The starting design is a nanobody set against the helices of a tetratricopeptide repeat group 5 domain-containing protein from Selenomonadales.

Target: MAASPQIINRLACQDKDGIIQYLTAAGQVQDNAAAQNQWFDDMNRVRQTLPMVLNLDELLAICEAVLTAYPKANNALFQRAIILNDKGEYQDALTIINQIYPLMTGGKKPALFLKVQLLKCLGAPVSEINDVLTELEGLG

Starting nanobody: QVQLVESGGGLVQAGGSLRLSCAASGFTLYFHRVYWYRQAPGKEREWVAAIDVFYDETEYADSVKGRFTISRDNAKNTVYLQMNSLKPEDTAVYYCYVNYREKYWGQGTQVTVSA

In silico complex, binder last:
């Protein structure tokens, strides 16, 4: 899914403050699946340009602002887990994935791919990693 | 510790095929854009192909379009470059590259295409 024009244009202009303001507000639009999917994609696209406009801490702060308003926002928790993994905070990321995974109605495959890598980084037993890979295969 | 490891290079006759692999450890490729670059002797490093792994969206340089295919195996945390109809001008060291916290390059794998 393409990034929104708000993100595309602001990245091109290196408008850091505009990106932060937009994503913080857009992330708080709850009860609108299309808006949440677009916010998730916009966060992915901004993260792919790091550190050109934003750094990891600034991106994390967006997630924290959304979670302050909506502590159970699954998309913000998932983005937080991705960012924590990128920062090397593997156990904290894994804790989030384990908490949100049973509640997810979509995006289960991406969550399990992240979990496999987190378990590898944490030195988990091969049997535990293989169990997650088996579950991934079951999701088709 | 973040690593990218390329493999699959070698010597091949013109018209032949090779498949390169880029395996990542220390992070998941799934949420990132992965690039293949190549550098021939005496030339600047040039972009070859890219994949946005999450969206499975691919792009190719004009010089390889139709001959090279980039793909992924998310369970193995690996990206591939299938190179068909190889030409002597494809001879180069091939590198995979990701920019997520900082620039990460693999060590490269040599591809040599003989006439």
């Amino acid at each position: 899914m393409a990034a929104s024009p708000q993100i595309i244009n602001r990245l091109a202009c290196q408008d850091k403050d505009g990106i932060i303001q937009y994503l913080t507000a857009a992330g708080q639009v709850q009860d609108n699946a299309a808006a949440q999917n677009q916010w998730f994609d916009d966060m992915n696209r901004v993260r792919q340009t790091l550190p050109m406009v934003l750094n990891l801490d600034e991106l994390l702060a967006i997630c924290e602002a959304v979670l302050t308003a909506y502590p159970k926002a699954n998309n913000a928790l998932f983005q937080r887990a991705i960012i924590l993994n990128d920062k090397g905070e593997y156990q904290d990321a894994l804790t989030i994935i384990n908490q949100i995974y049973p509640l997810m109605t979509g995006g289960k495959k991406p969550a399990l791919f992240l979990k496999v890598q987190l378990l590898k980084c944490l030195g988990a037993p091969v049997s535990e990693i293989n169990d997650v890979l088996t579950e991934l295969e079951g999701l088709g | 510790q973040v690593q990218l490891v390329e493999s699959g290079g070698g010597l091949v006759q013109a018209g032949g095929s090779l498949r390169l692999s880029c395996a990542a450890s220390g992070f998941t490729l799934y949420f990132h854009r992965v690039y293949w670059y190549r550098q021939a002797p005496g030339k600047e490093r040039e972009w070859v192909a890219a994949i946005d792994v999450f969206y499975d969206e691919t792009e190719y340089a004009d010089s390889v379009k139709g001959r090279f295919t980039i793909s992924r195996d998310n369970a193995k945390n690996t990206v591939y470059l299938q190179m068909n109809s190889l030409k002597p001008e494809d001879t180069a060291v091939y590198y995979c590259y990701v920019n997520y916290r900082e620039k990460y390059w693999g060590q490269g794998t040599q591809v040599t295409v003989s006439a």

Residues are numbered sequentially along each chain, not by an antibody scheme. All structures here are computed, and the effect of each swap is inferred from those models rather than measured.

In CDR1, the binder's F31 sits among target F78, I82, P110 and L114, with Y30 and T28 alongside. In CDR2, D52 and E57 form salt bridges with target R45, while Y55 hydrogen-bonds to target D41 and N44. In CDR3, Y100 and R101 both rest against target D86.

## Variant 1: Y100->E and R101->E

Introducing Y100->E and R101->E sharply lowers predicted affinity. The old pair lies against target D86, with R101 also reaching target L56, but the variant has no reliable pose. Placing glutamates beside an aspartate plausibly causes repulsion. The starting design remains the incumbent, the best so far.

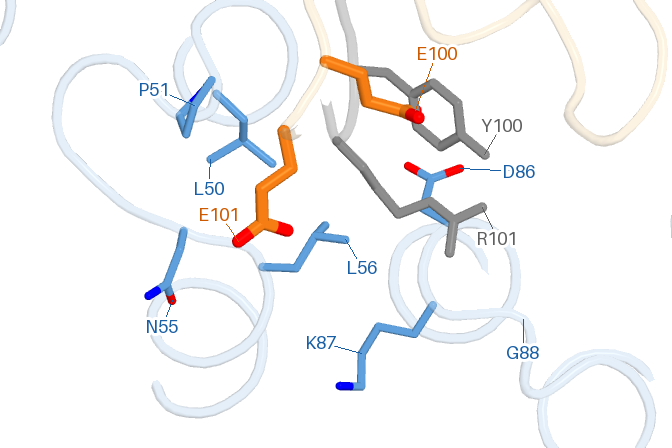
Y100->E and R101->E near target L56 and D86, with old side chains in gray, new ones in orange and target residues in blue. The close-ups each come from a single predicted structure, whose polar contacts are dashed; a bond that most other predictions lack is treated as absent in the text.

## Variant 2: F27->L and Y100->N

In the model, F27->L with Y100->N appears to boost binding greatly. F27 only grazes target N85 and Q117, whereas L27 settles against target D86. N100 keeps the tyrosine's contact with D86, and the binder's T28 gains contact with target F113 and L114. Smaller side chains may let the loops seat better, though neither swap can be credited alone. Both carry forward.

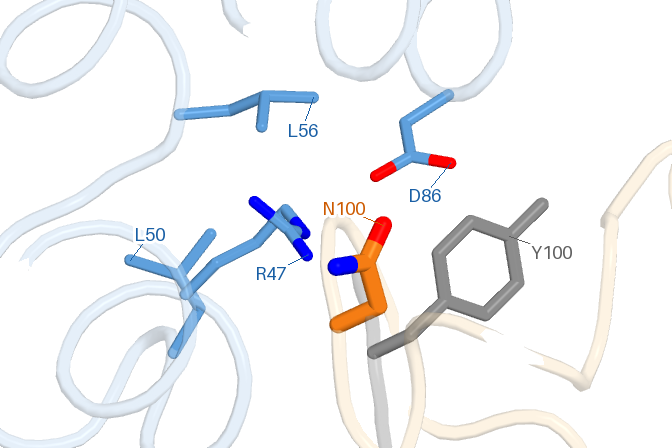
Y100->N with target R47, L50, L56 and D86.

## Variant 3: D52->N

Once D52->N is introduced, the predicted interaction strengthens. The binder gives up this position's salt bridge to target R45 but keeps its hydrogen bond to target Q48, and the backbone of binder F31 now bonds to Q48 too. Losing a salt bridge can evidently pay, perhaps because a neutral amide is cheaper to bury than a carboxylate. N52 joins the incumbent.

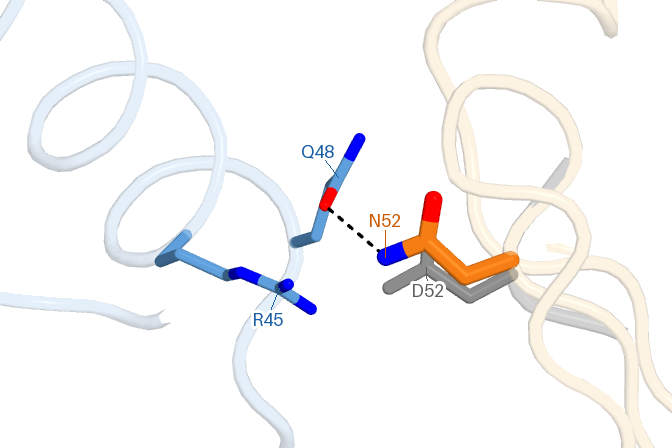
D52->N beside target R45 and Q48.

## Variant 4: N99->R and R101->Q

With N99->R and R101->Q, the modelled interaction is essentially unaffected. Position 99 moves from target L50 to P51. Position 101 stays against target L56 and trades a hydrogen bond with the target's K87 backbone for one with the L56 backbone. The swaps could each be neutral or could cancel out, and neither is kept.

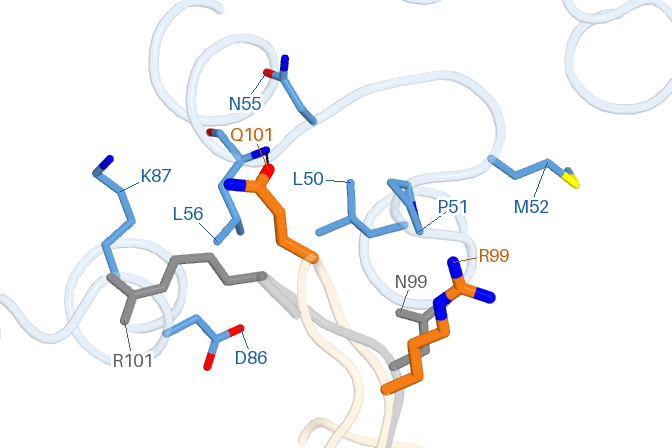
N99->R and R101->Q with target L50, P51, L56 and K87.

## Variant 5: R33->I and R101->Q

Upon R33->I and R101->Q, the complex is predicted to form more readily. I33 lies against target Q48, as the arginine does. Q101 again bonds to the target's L56 backbone and also meets N55, while binder N100 loses a hydrogen bond to target D86. Removing positive charge near a surface bearing R45 and R47 may help, but neither swap is tested alone. This variant becomes the incumbent.

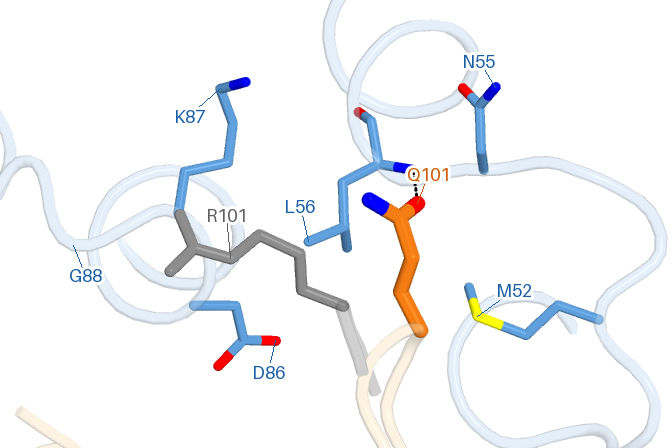
R101->Q near target N55, L56 and K87.

## Variant 6: N100->R and Q101->L

Introducing N100->R and Q101->L decreases computed affinity. N100 only brushes the target, while R100 hydrogen-bonds to the backbone of target R47 and L54 and rests on M52 and L56. Leucine, however, cannot make Q101's side-chain hydrogen bond, and it finds no lasting contact. That loss may outweigh the gains, and the incumbent stays.

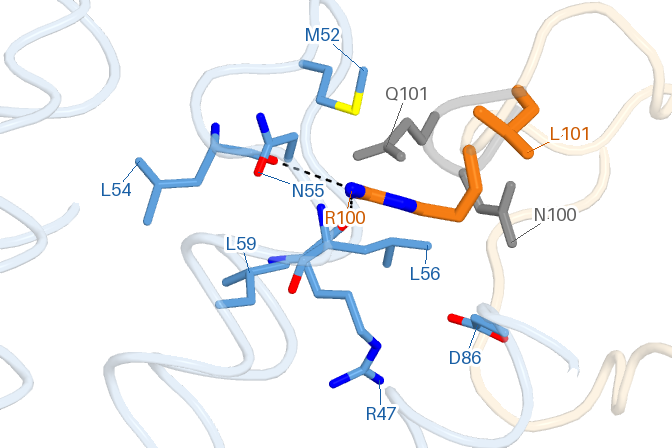
N100->R and Q101->L with target R47, M52, L54 and L56.

## Variant 7: F31->M and Y55->G

F31->M with Y55->G appears to compromise predicted binding severely, and no trustworthy pose emerges. Flexible methionine replaces the ring in the target's hydrophobic patch around F78 and I82, while glycine removes the side chain spanning target M1, D41, N44 and R45. Either change could explain the result, and both are dropped.

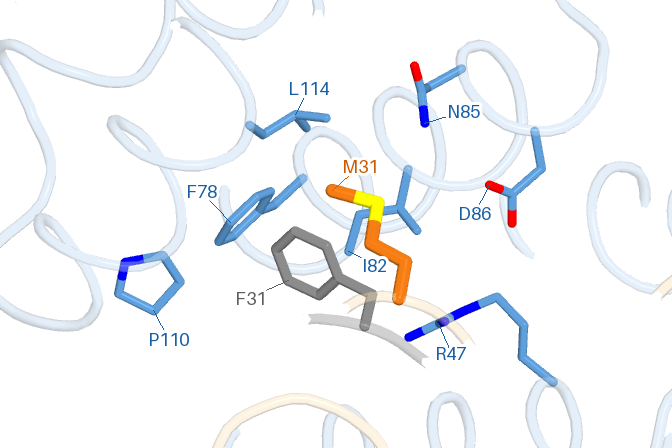
F31->M among target F78, I82, P110 and L114.

## Variant 8: Y35->N and F54->Y

Once Y35->N and F54->Y are introduced, the modelled interaction weakens. Y54 stays on target F40 and adds a hydrogen bond to D41, but the short N35 loses the tyrosine's hold on target L50. Binder T28 also loses its bond to target N85, and Y55 its bond to N44. The new hydrogen bond apparently does not cover these costs, so the incumbent stands.

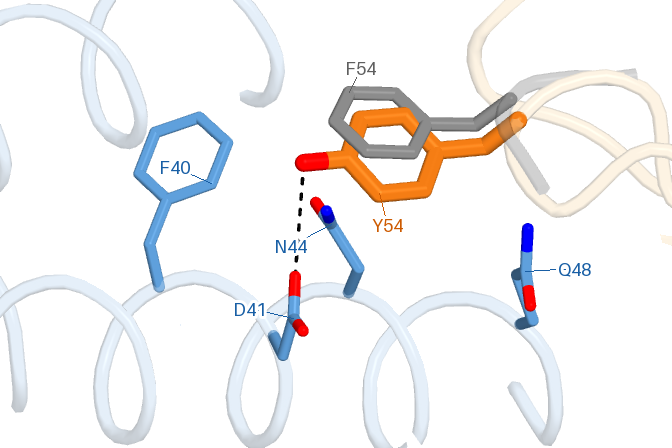
F54->Y next to target F40 and D41.

## Variant 9: N99->L and Q101->T

With N99->L and Q101->T, the predicted interaction suffers. L99 shifts from target L50 to P51, and binder Y35 slips off L50 as well. T101 hardly reaches target L56, probably being too short to reproduce glutamine's bond to that backbone. Neither swap is kept.

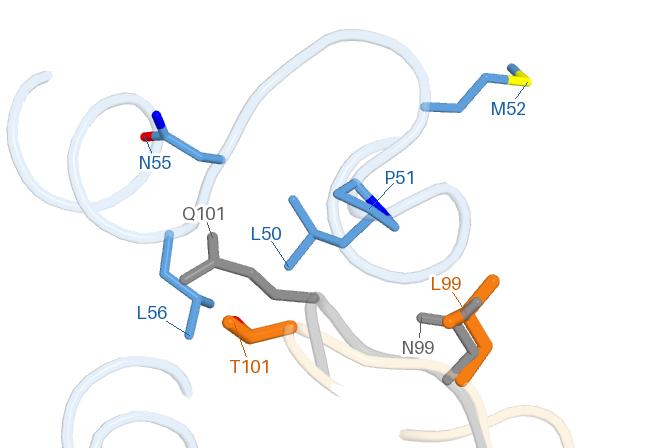
N99->L and Q101->T with target L50, P51, N55 and L56.

## Variant 10: I33->F and N99->I

Upon I33->F and N99->I, the complex is expected to form less readily. F33 rests on target Q48 just as isoleucine does, and I99, like the arginine and leucine before it, meets target P51 instead of L50. These modest contact changes do not clearly explain the decline. The incumbent is unchanged.

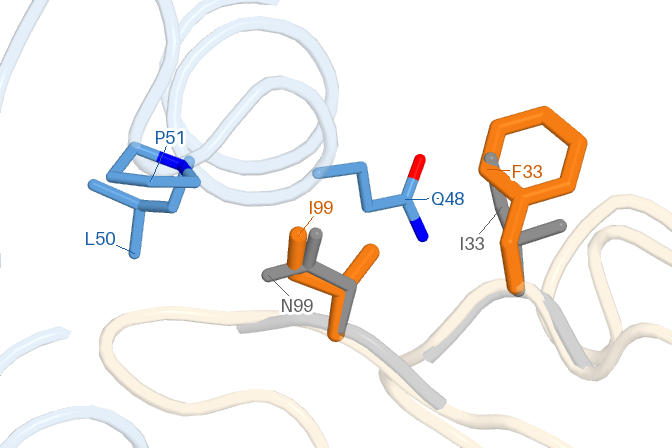
I33->F and N99->I near target Q48, L50 and P51.

## Variant 11: L27->Q and T28->Q

Introducing L27->Q and T28->Q cuts predicted affinity steeply. Position 27 only skims the target with either residue. Q28 still lies against target F113, L114 and Q117 but lacks threonine's hydrogen bond to N85, and binder Y35 and Y55 lose some packing farther away. A longer side chain at 28 may nudge the whole binder out of place. Both swaps are discarded.

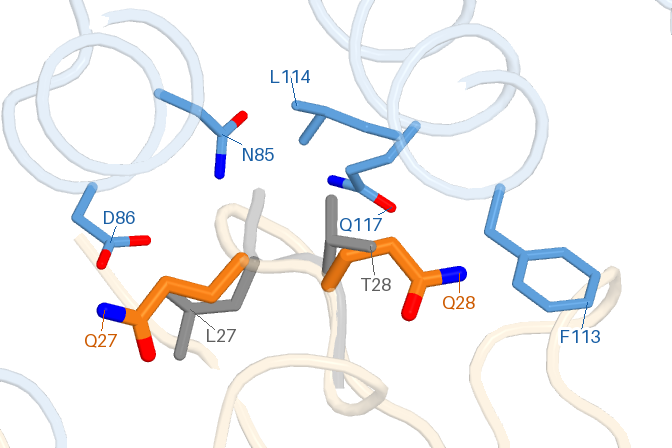
L27->Q and T28->Q with target N85, D86, F113, L114 and Q117.

## Variant 12: F31->W and N52->L

According to the model, F31->W with N52->L badly compromises binding, leaving no dependable pose. Tryptophan may be too bulky for the space F31 fills between target F78, I82, P110 and L114, and leucine cannot replace N52's hydrogen bond to target Q48. The effects cannot be separated, and the incumbent holds.

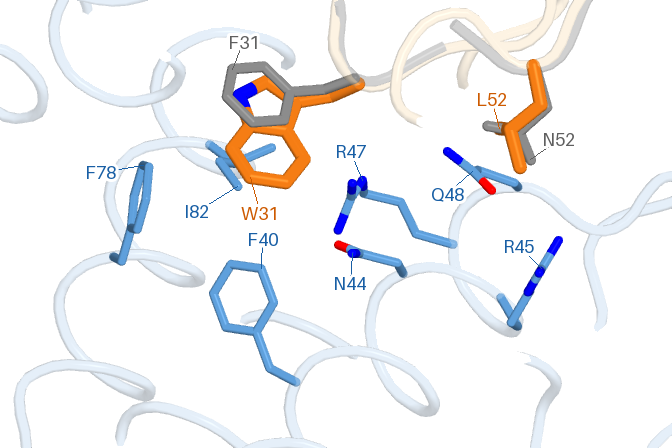
F31->W and N52->L, laid onto the incumbent's pose, near target Q48, F78 and I82.

## Variant 13: T28->A and Y30->K

Once T28->A and Y30->K are introduced, the predicted interaction weakens drastically, and the binder's placement becomes uncertain. Alanine lacks the hydroxyl that T28 offers target N85. Lysine puts a charge where the Y30 ring covers target P110 and F113, probably a poor match for that nonpolar surface. Neither carries forward.

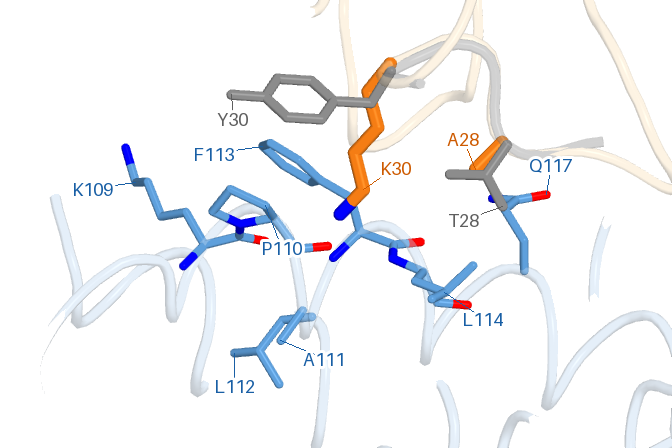
T28->A and Y30->K, laid onto the incumbent's pose, near target P110, F113, L114 and Q117.

## Variant 14: Y35->P and Y55->N

With Y35->P and Y55->N, the computed interaction suffers heavily. P35 no longer holds target L50, and proline may also distort the binder's strand. N55 in the binder merely grazes target M1, giving up the tyrosine's hydrogen bonds to D41 and N44 and its packing against R45. Asparagine is polar but seems to lack the reach. The incumbent stays.

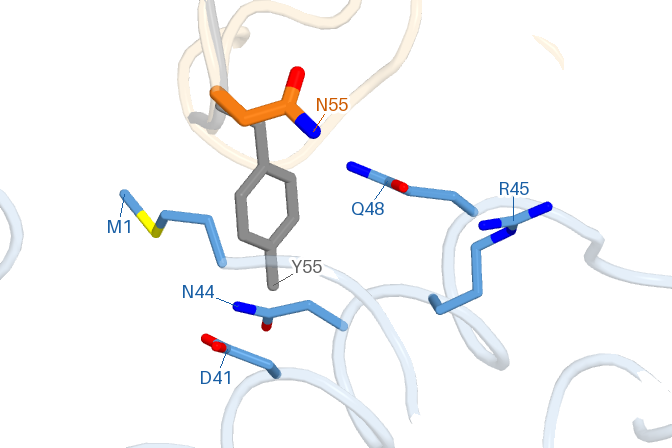
Y55->N with target M1, D41, N44 and R45.

## Variant 15: N100->D and Q101->G

Upon N100->D and Q101->G, the complex is predicted to form far less readily. D100 brings a negative charge close to target D86, echoing the glutamates of variant 1. G101 loses glutamine's hold on target N55 and L56 and only brushes L50. Repulsion and lost contact probably both contribute, and the pair is rejected.

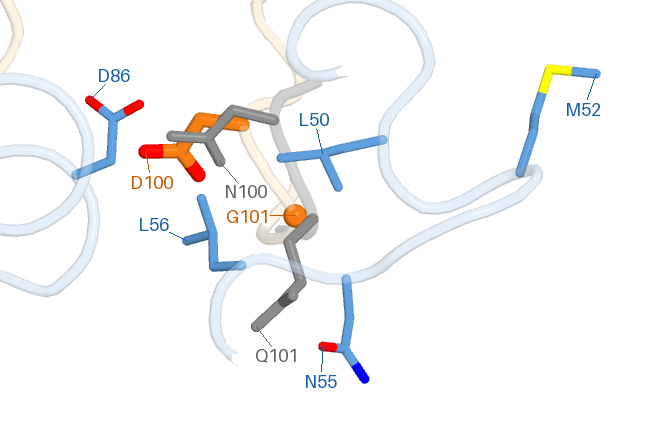
N100->D and Q101->G with target L50, N55, L56 and D86.

## The resulting design

The best design overall is variant 5, which carries F27->L, R33->I, D52->N, Y100->N and R101->Q. Its interface is modelled with confidence, and it is predicted to bind far better than the start.

Final nanobody: QVQLVESGGGLVQAGGSLRLSCAASGLTLYFHIVYWYRQAPGKEREWVAAINVFYDETEYADSVKGRFTISRDNAKNTVYLQMNSLKPEDTAVYYCYVNNQEKYWGQGTQVTVSA

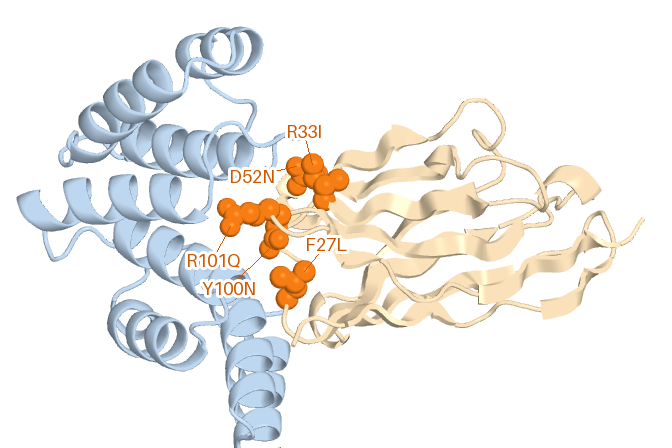
The final complex, with the target in pale blue, the binder in pale orange and side chains that differ from the start as orange spheres.

## What this target wants

The predictions favor a CDR1 that covers the target's hydrophobic patch: phenylalanine at 31 against F78, I82, P110 and L114, tyrosine at 30 over P110 and F113, and a compact threonine at 28 bonding to N85. They also favor tyrosine at 55, reaching target D41 and N44, and at 35, resting on target L50.

Around these anchors, the models prefer neutral side chains: asparagine at 52 and isoleucine at 33 by target Q48, leucine at 27, asparagines at 99 and 100, and a glutamine at 101 long enough to reach the target's L56 backbone. Only D52->N is tested alone, so the other preferences rest on paired swaps.

The predictions argue against acidic residues near target D86, against shrinking the aromatic anchors or enlarging F31, and against adding a hydrogen bond in one place at the cost of established contacts in another.